# Reshaping a helical minibinder against an SMI1/KNR4 protein

A glutamine sits on a short loop between two strands of the target, an SMI1/KNR4 family (SUKH-1) protein from Chitinophagaceae. Its side chain offers both a surface to lean on and an amide for hydrogen bonding. Around it lie tyrosines, acidic side chains and stretches of loop backbone.

Target sequence: MDKLSQIEWEDKILLPQIYKDFYRRCSRSIPAGLVGTDLRNYYPDLNKGAIELLEDDGAEIFLDSNDFVFMMHQGYMFWYFKADGNPDPIVFGYHENRLEPDNMGCFSNFIKEFL

The binder has 66 residues and three helices.

Starting sequence: PRFRDLSDEERRAAIRYFRRSMRAFSEAEKQEFLRRLEERVRRSGASNEEDIMDVKLEILEEMLAQ

Folding the sequences together gives this model.
């Protein structure tokens, strides 16, 4: 079972194909703009890291079972989307101490700056 | 010991330690850390995340010692 299928099975979610393509692209090599950024390729549970950051900040943000954290930058930023069947979901970003997530636009547009 | 040789529990602890330490840095220190990381990865050609994590921890300890 490949890593993406394992994630979908264990978390009981269905990941959008555009995310799977991004994941596989990053498995070949880390784009220069993502050096130092934790990806699911090598960090299997980014949701726990994100929850810890939110708790440390005292943020009243709740990540439910459909919230999929796909990137975390060095412990003080993370990005997520709802794995709810939308083929091109909205990306939300969180930066430490901001206490509110930012809407970063749809996934397909968001990842263009890194590829 | 190298990150790849750690148990799963030890790896999680090292990652948490790294993340909490980075949060204690100023914005300038965060930028300097990233500059050092990008330079070392470029020079060494490190391409797997376990080796990159070892570099991250080395830079962190150097900066904490300053």
């Amino acid at each position: 079972m490949d890593k993406l299928s394992q994630i979908e099975w264990e978390d009981k979610i269905l990941l959008p194909q555009i995310y799977k393509d991004f994941y596989r692209r990053c498995s070949r090599s880390i784009p220069a703009g993502l050096v130092g950024t934790d990806l699911r390729n090598y960090y299997p549970d980014l949701n726990k890291g994100a929850i810890e950051l939110l708790e440390d900040d005292g943020a009243e943000i709740f990540l439910d079972s459909n919230d999929f954290v796909f990137m975390m930058h060095q412990g003080y930023m993370f990005w997520y989307f709802k794995a709810d069947g939308n083929p091109d979901p909205i990306v939300f970003g969180y930066h430490e101490n901001r206490l509110e997530p930012d809407n970063m636009g749809c996934f397909s547009n968001f990842i263009k700056e890194f590829l | 010991p190298r990150f790849r040789d750690l148990s799963d529990e030890e790896r999680r602890a090292a990652i948490r330690y790294f993340r909490r330490s980075m949060r204690a840095f100023s914005e300038a220190e965060k930028q300097e850390f990233l500059r050092r990381l990008e330079e070392r990865v470029r020079r060494s050609g490190a391409s797997n995340e376990e080796d990159i994590m070892d570099v991250k921890l080395e830079i962190l300890e150097e900066m904490l010692a300053q």

Each step applies a few swaps together to the running best. All structures and outcomes here are computed, so a change in binding is a prediction rather than a measurement.

## 1. What do Phe33Lys, Leu34Ala and Glu38Asp do to helix 2?

The binder's Phe33 grazes target Gln74, its Leu34 rests on target His73, and its Glu38 has no lasting partner. Predicted affinity decreases sharply, and the starting design stays.

The lysine finds no steady contact, the alanine meets target Tyr76, and the aspartate hydrogen-bonds to target His73 and Gln74. Removing large hydrophobic side chains may cost more than those bonds repay.

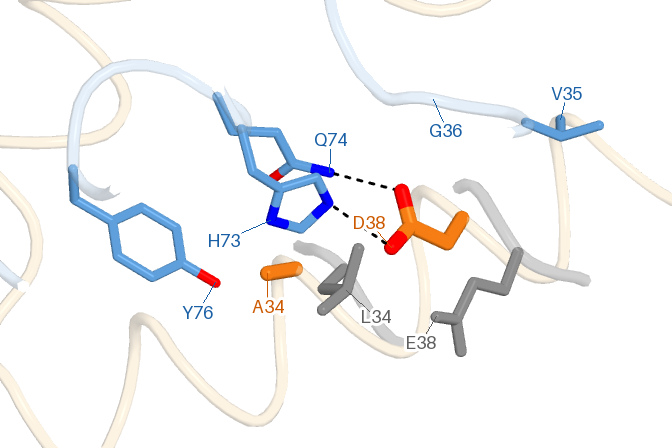
Leu34Ala and Glu38Asp near target His73, Gln74 and Tyr76, with the old binder laid onto the new pose (old side chains gray, new orange, target blue). Here and below, any dashes link polar atoms that lie close in one sampled model; the text follows the consensus of the predictions, so the two can differ.

## 2. How do Phe33Trp and Glu49Asp fare?

Binder Phe33 lies at the edge of target Gln74, while Glu49, on binder helix 3, lies against target Ile30, Tyr42 and Tyr43. The modelled interaction gets weaker, so neither swap is kept.

Tryptophan settles onto target Gln74, but the shorter aspartate no longer reaches target Ile30. Lost reach could be responsible, as could the bulkier ring.

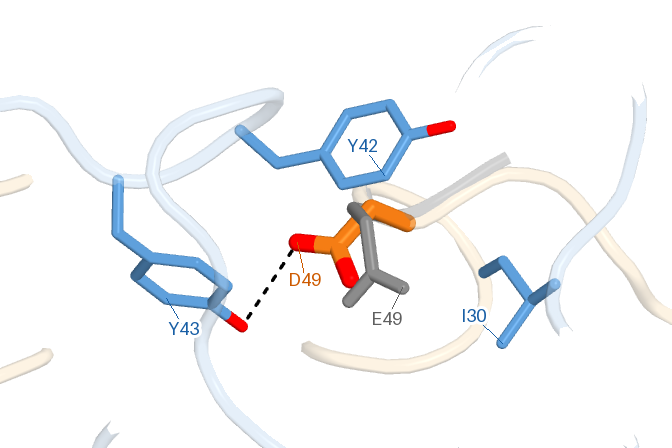
Glu49Asp beside target Ile30, Tyr42 and Tyr43.

## 3. What follows from Ile15Val, Gln31Ala and Glu49Gln?

Ile15, on binder helix 1, touches target Tyr43, and binder Gln31 has no regular contact. Binder Glu49 still lies against target Ile30, Tyr42 and Tyr43. Predicted affinity increases, and all three swaps enter the running best.

Valine keeps the tyrosine contact, and alanine stays off the target. Gln49 retains the glutamate's neighbours, adds target Asp38 and Leu39, and hydrogen-bonds to the backbone of target Thr37 and Leu39. An amide can donate hydrogen bonds and brings no negative charge to this acidic loop, which plausibly explains the gain, though the swap is not tested alone.

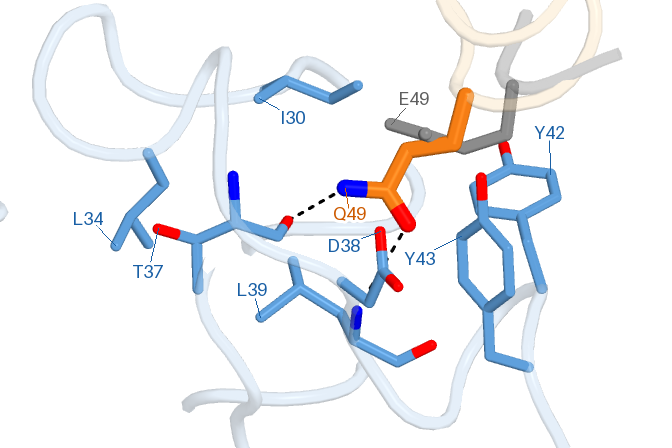
Glu49Gln among target Ile30, Thr37, Asp38, Leu39, Tyr42 and Tyr43.

## 4. What happens with Phe18Asn, Arg19Ala and Glu27Arg?

On binder helix 1, Phe18 leans on target Gln74, while Arg19 forms a salt bridge with target Asp38 and touches target Met72 and Gly75. Binder Glu27, on helix 2, sits near the like-charged target Glu96. The combination is predicted to be strongly deleterious and is dropped.

The asparagine and alanine only skim the target's Gln74 loop, and the new arginine finds no stable partner. Contacts appear elsewhere, but probably cannot replace the lost packing and salt bridge.

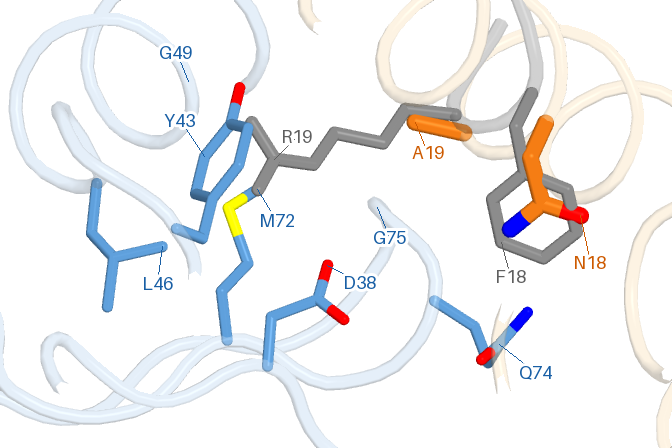
Arg19Ala and Phe18Asn near target Asp38, Met72, Gln74 and Gly75.

## 5. Where do Arg20Leu and Leu34Ala lead?

Binder Arg20, on helix 1, pairs with target Asp56, and binder Leu34 rests on target His73. Predicted affinity decreases, leaving the running best unchanged.

The new leucine merely brushes the aspartate, and the alanine has no steady contact. Each swap gives up an interaction, so either could account for the decline.

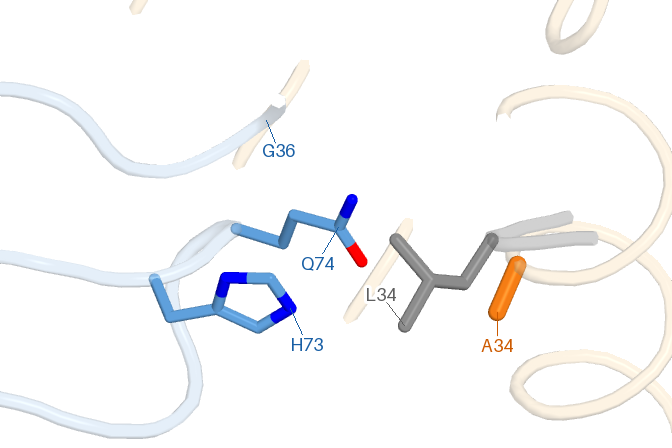
Leu34Ala beside target Gly36, His73 and Gln74.

## 6. What comes of Phe33Pro, Gln49Arg and Lys56Val?

Binder Phe33 now rests on target Gln74, and binder Gln49 bonds to the target's loop backbone. Lys56, on binder helix 3, touches target Gly36 and pairs with target Asp38. The modelled interaction gets much weaker, and the swaps are discarded.

The binder cannot be placed reliably, so its new contacts are unknown. Proline may disrupt helix 2, and arginine may not fit where glutamine does.

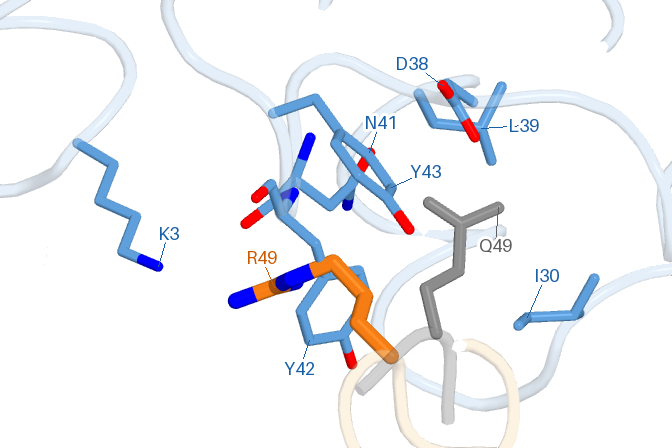
Gln49Arg laid onto the earlier pose, near target Asp38, Leu39, Asn41 and Tyr42.

## 7. How do Arg19Lys and Lys30Tyr play out?

Binder Arg19 pairs with target Asp38. Lys30, on binder helix 2, lies along target Tyr76 and forms a salt bridge with target Glu96. Predicted affinity decreases steeply, and the running best stands.

No trustworthy arrangement of the complex emerges. Tyrosine cannot reproduce a salt bridge, and lysine lacks arginine's broad, flat tip, so both swaps are suspects.

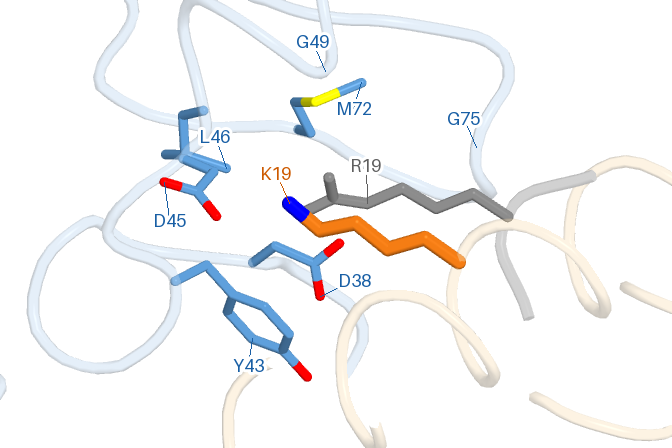
Arg19Lys near target Asp38, Met72 and Gly75.

## 8. What is the effect of Val15Ile, Phe33Arg and Asn48Asp?

Binder Val15 touches target Tyr43, binder Phe33 meets target Gln74, and Asn48, in a binder loop, rests on target Tyr42. This set is predicted to be highly deleterious and is not kept.

Isoleucine holds the tyrosine contact, arginine hydrogen-bonds to target Gln74, and aspartate just grazes target Ile30. Elsewhere, binder Arg19 trades target Asp38 for Glu52, and binder Arg23 loses target Leu53 and Asp56. This suggests that helix 1 sits less favourably.

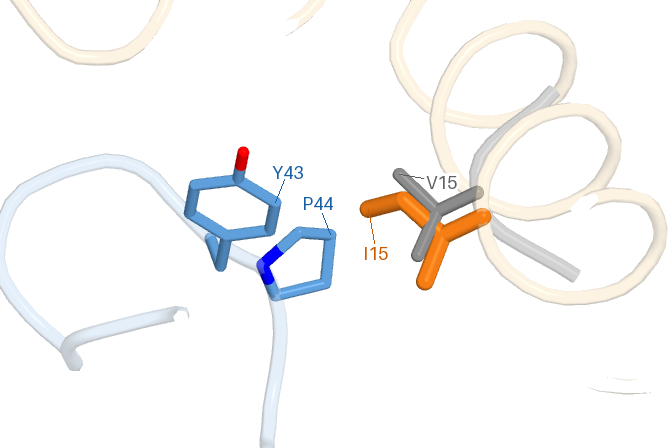
Val15Ile beside target Tyr43 and Pro44.

## 9. What do Arg12Asn, Arg23Pro and Asn48Asp bring?

On binder helix 1, Arg12 skims target Asp45, while Arg23 touches target Leu53 and Gly75 and bridges to target Asp56, Asp57 and Glu96. Binder Asn48 meets target Tyr42. The modelled interaction becomes far weaker, so the swaps are dropped.

The binder's position is too uncertain to assign contacts. Proline removes a charge facing an acidic cluster and tends to break helices, making it a likely contributor.

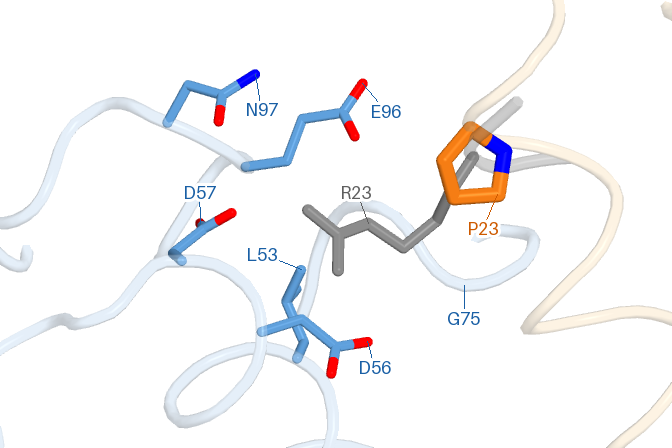
Arg23Pro laid onto the earlier pose, near target Leu53, Asp56, Asp57 and Glu96.

## 10. How do Arg19Tyr, Glu27Pro and Leu34Gln fare?

Binder Arg19 pairs with target Asp38, binder Glu27 sits close to target Glu96, and binder Leu34 leans on target His73. Together the swaps are predicted to be beneficial, and this becomes the running best.

Tyr19 hydrogen-bonds to target Asp38 and lies against it and target Met72, Gln74 and Gly75. Gln34 bonds to target His73, Gln74 and the Val35 backbone. Pro27 makes no lasting contact but removes a likely repulsion. All three may help, with the tyrosine apparently supplying both a flat surface and a polar tip, as arginine does.

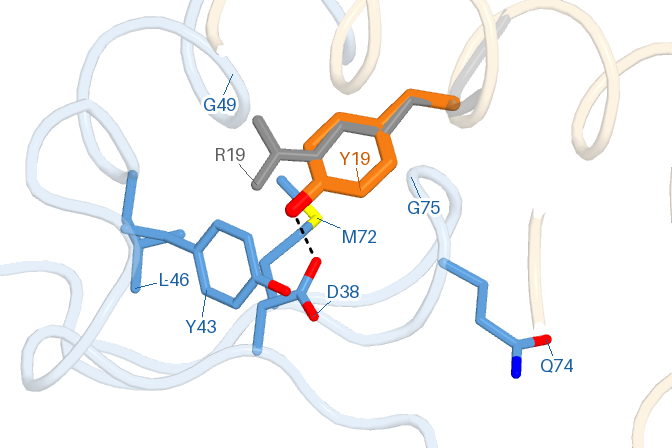
Arg19Tyr among target Asp38, Met72, Gln74 and Gly75.

## 11. What happens with Val15Ile and Glu38Met?

Binder Val15 rests on target Tyr43, and binder Glu38 brushes target Val35. The pair is predicted to be about neutral and is not carried forward.

Isoleucine covers the same tyrosine, and methionine settles against target Val35. Meanwhile, binder Phe3 loses target Tyr43, and binder Gln34 loses its bond to target His73. The gains and losses may cancel.

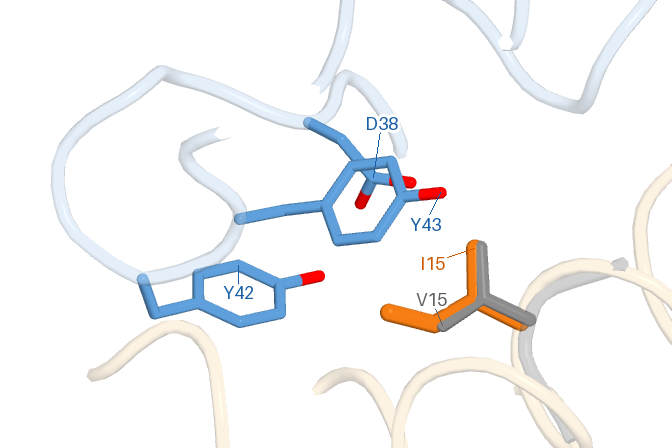
Val15Ile near target Asp38, Tyr42 and Tyr43.

## 12. Where do Arg11Gln and Lys56Gln lead?

Arg11, on binder helix 1, has no steady partner. Binder Lys56 bonds to the backbone of target Gly36 and forms a salt bridge with target Asp38. The modelled interaction gets stronger, and both swaps join the running best.

Gln11 grazes target Tyr42, Gln56 hydrogen-bonds to target Gln74, and binder Gln49 gains a bond to target Asn41. The lysine's salt bridge disappears, as does that between binder Arg12 and target Asp45. The contacts alone do not explain the gain, but a neutral amide may be cheaper to bury than a charge.

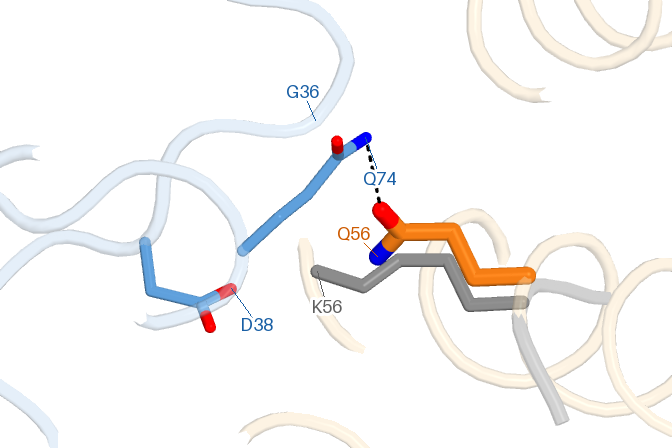
Lys56Gln beside target Gly36, Asp38 and Gln74.

## 13. What follows from Arg16Thr, Tyr19Gln and Lys30Val?

On binder helix 1, Arg16 pairs with target Glu52, and Tyr19 spans target Asp38 and the Gln74 loop. Binder Lys30 engages target Tyr76 and Glu96. Predicted affinity decreases greatly, and nothing is kept.

There is no dependable pose to inspect. Removing charges that face target acids, along with the tyrosine ring, probably leaves too little to position the binder.

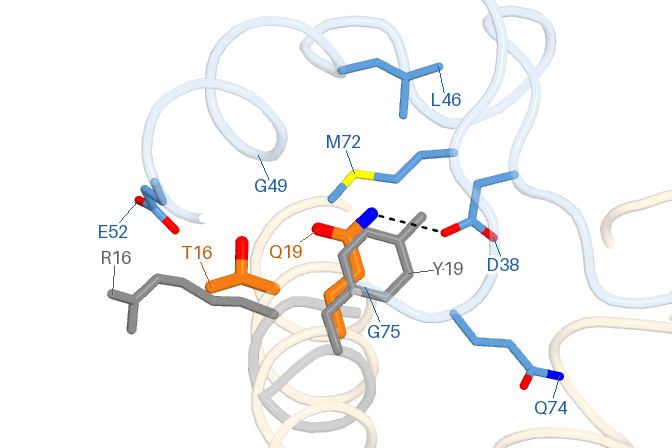
Tyr19Gln and Arg16Thr near target Asp38, Glu52, Met72 and Gln74.

## 14. What do Lys30Phe and Glu50Phe do?

Binder Lys30 meets target Tyr76 and Glu96, while Glu50, on binder helix 3, hydrogen-bonds to target Tyr42. The result is a much weaker modelled interaction, and the running best holds.

The binder's placement is again uncertain. Phenylalanine can supply neither the salt bridge nor the hydrogen bond, which may be the problem.

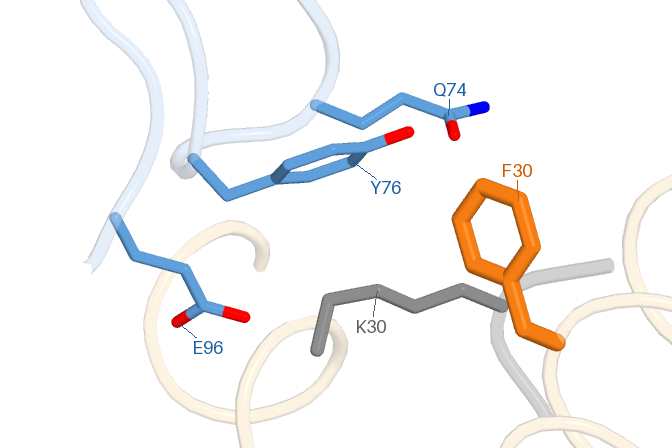
Lys30Phe near target Gln74, Tyr76 and Glu96.

## 15. How do Gln34Met, Val41Phe and Gln49Lys play out?

On binder helix 2, Gln34 bonds to target Val35, His73 and Gln74, and Val41 touches target Val35. Binder Gln49 rests on target Asp38 and bonds to target Leu39 and Asn41. The trio is predicted to be severely deleterious and is set aside.

Methionine lies on target His73, phenylalanine on target Val35 and lysine on target Tyr42. The replaced glutamines' hydrogen bonds vanish, as do those from binder Ser47 and Gln56. Packing alone seems a poor substitute here.

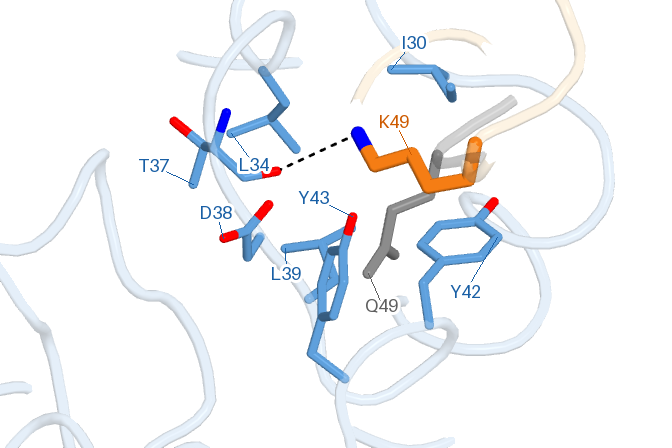
Gln49Lys among target Ile30, Asp38, Leu39 and Tyr42.

## 16. What comes of Arg16His and Lys30Ile?

Binder Arg16 pairs with target Glu52, and binder Lys30 runs along target Tyr76 to target Glu96. Predicted affinity decreases sharply, so both swaps are left out.

Histidine hydrogen-bonds to target Glu52 and isoleucine still touches target Tyr76, but the salt bridges are gone. Binder Gln34 and Gln49 also lose bonds, to target His73 and Asn41 respectively. Positive charge probably matters at one or both swapped positions.

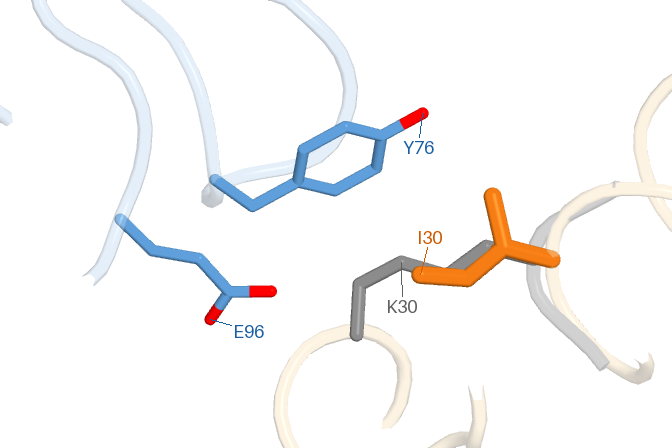
Lys30Ile beside target Tyr76 and Glu96.

## What does this target want from a binder?

The best design overall comes from step 12, with predicted affinity far above that of the start. It carries Arg11Gln, Ile15Val, Arg19Tyr, Glu27Pro, Gln31Ala, Leu34Gln, Glu49Gln and Lys56Gln, and its interface is modelled with confidence.

Final sequence: PRFRDLSDEEQRAAVRYFYRSMRAFSPAEKAEFQRRLEERVRRSGASNQEDIMDVQLEILEEMLAQ

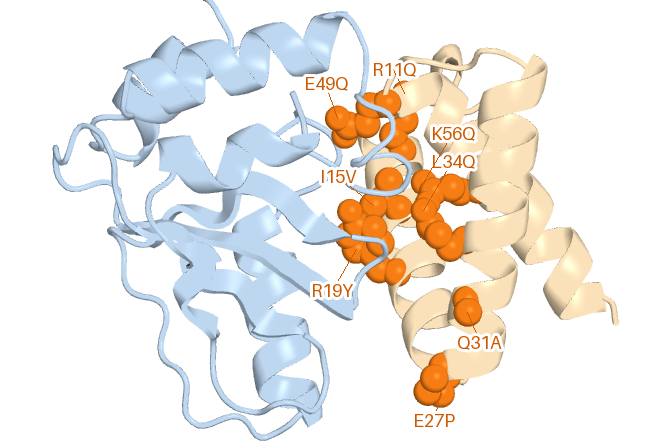
The final complex, with the target pale blue, the binder pale orange and side chains that differ from the start as orange spheres.

Because swaps always come in groups, preferences at single positions are inferences. The predictions favor long, positive side chains at binder positions 16, 23 and 30, facing target Glu52, Asp56, Asp57 and Glu96. Every variant with a hydrophobic or aromatic replacement for binder Lys30 has much lower predicted affinity.

Along the target's loops, they favor neutral hydrogen bonders: tyrosine at binder position 19 and glutamine at 34, 49 and 56. Nonpolar side chains complete the fit, with binder Phe18, Met22 and Phe33 around target Gln74, binder Leu37 and Val41 on target Val35, and binder Val15 on target Tyr43.

The predictions argue against a charge at binder position 49, alanine at 19 or 34, and proline at the helical contact positions 23 and 33.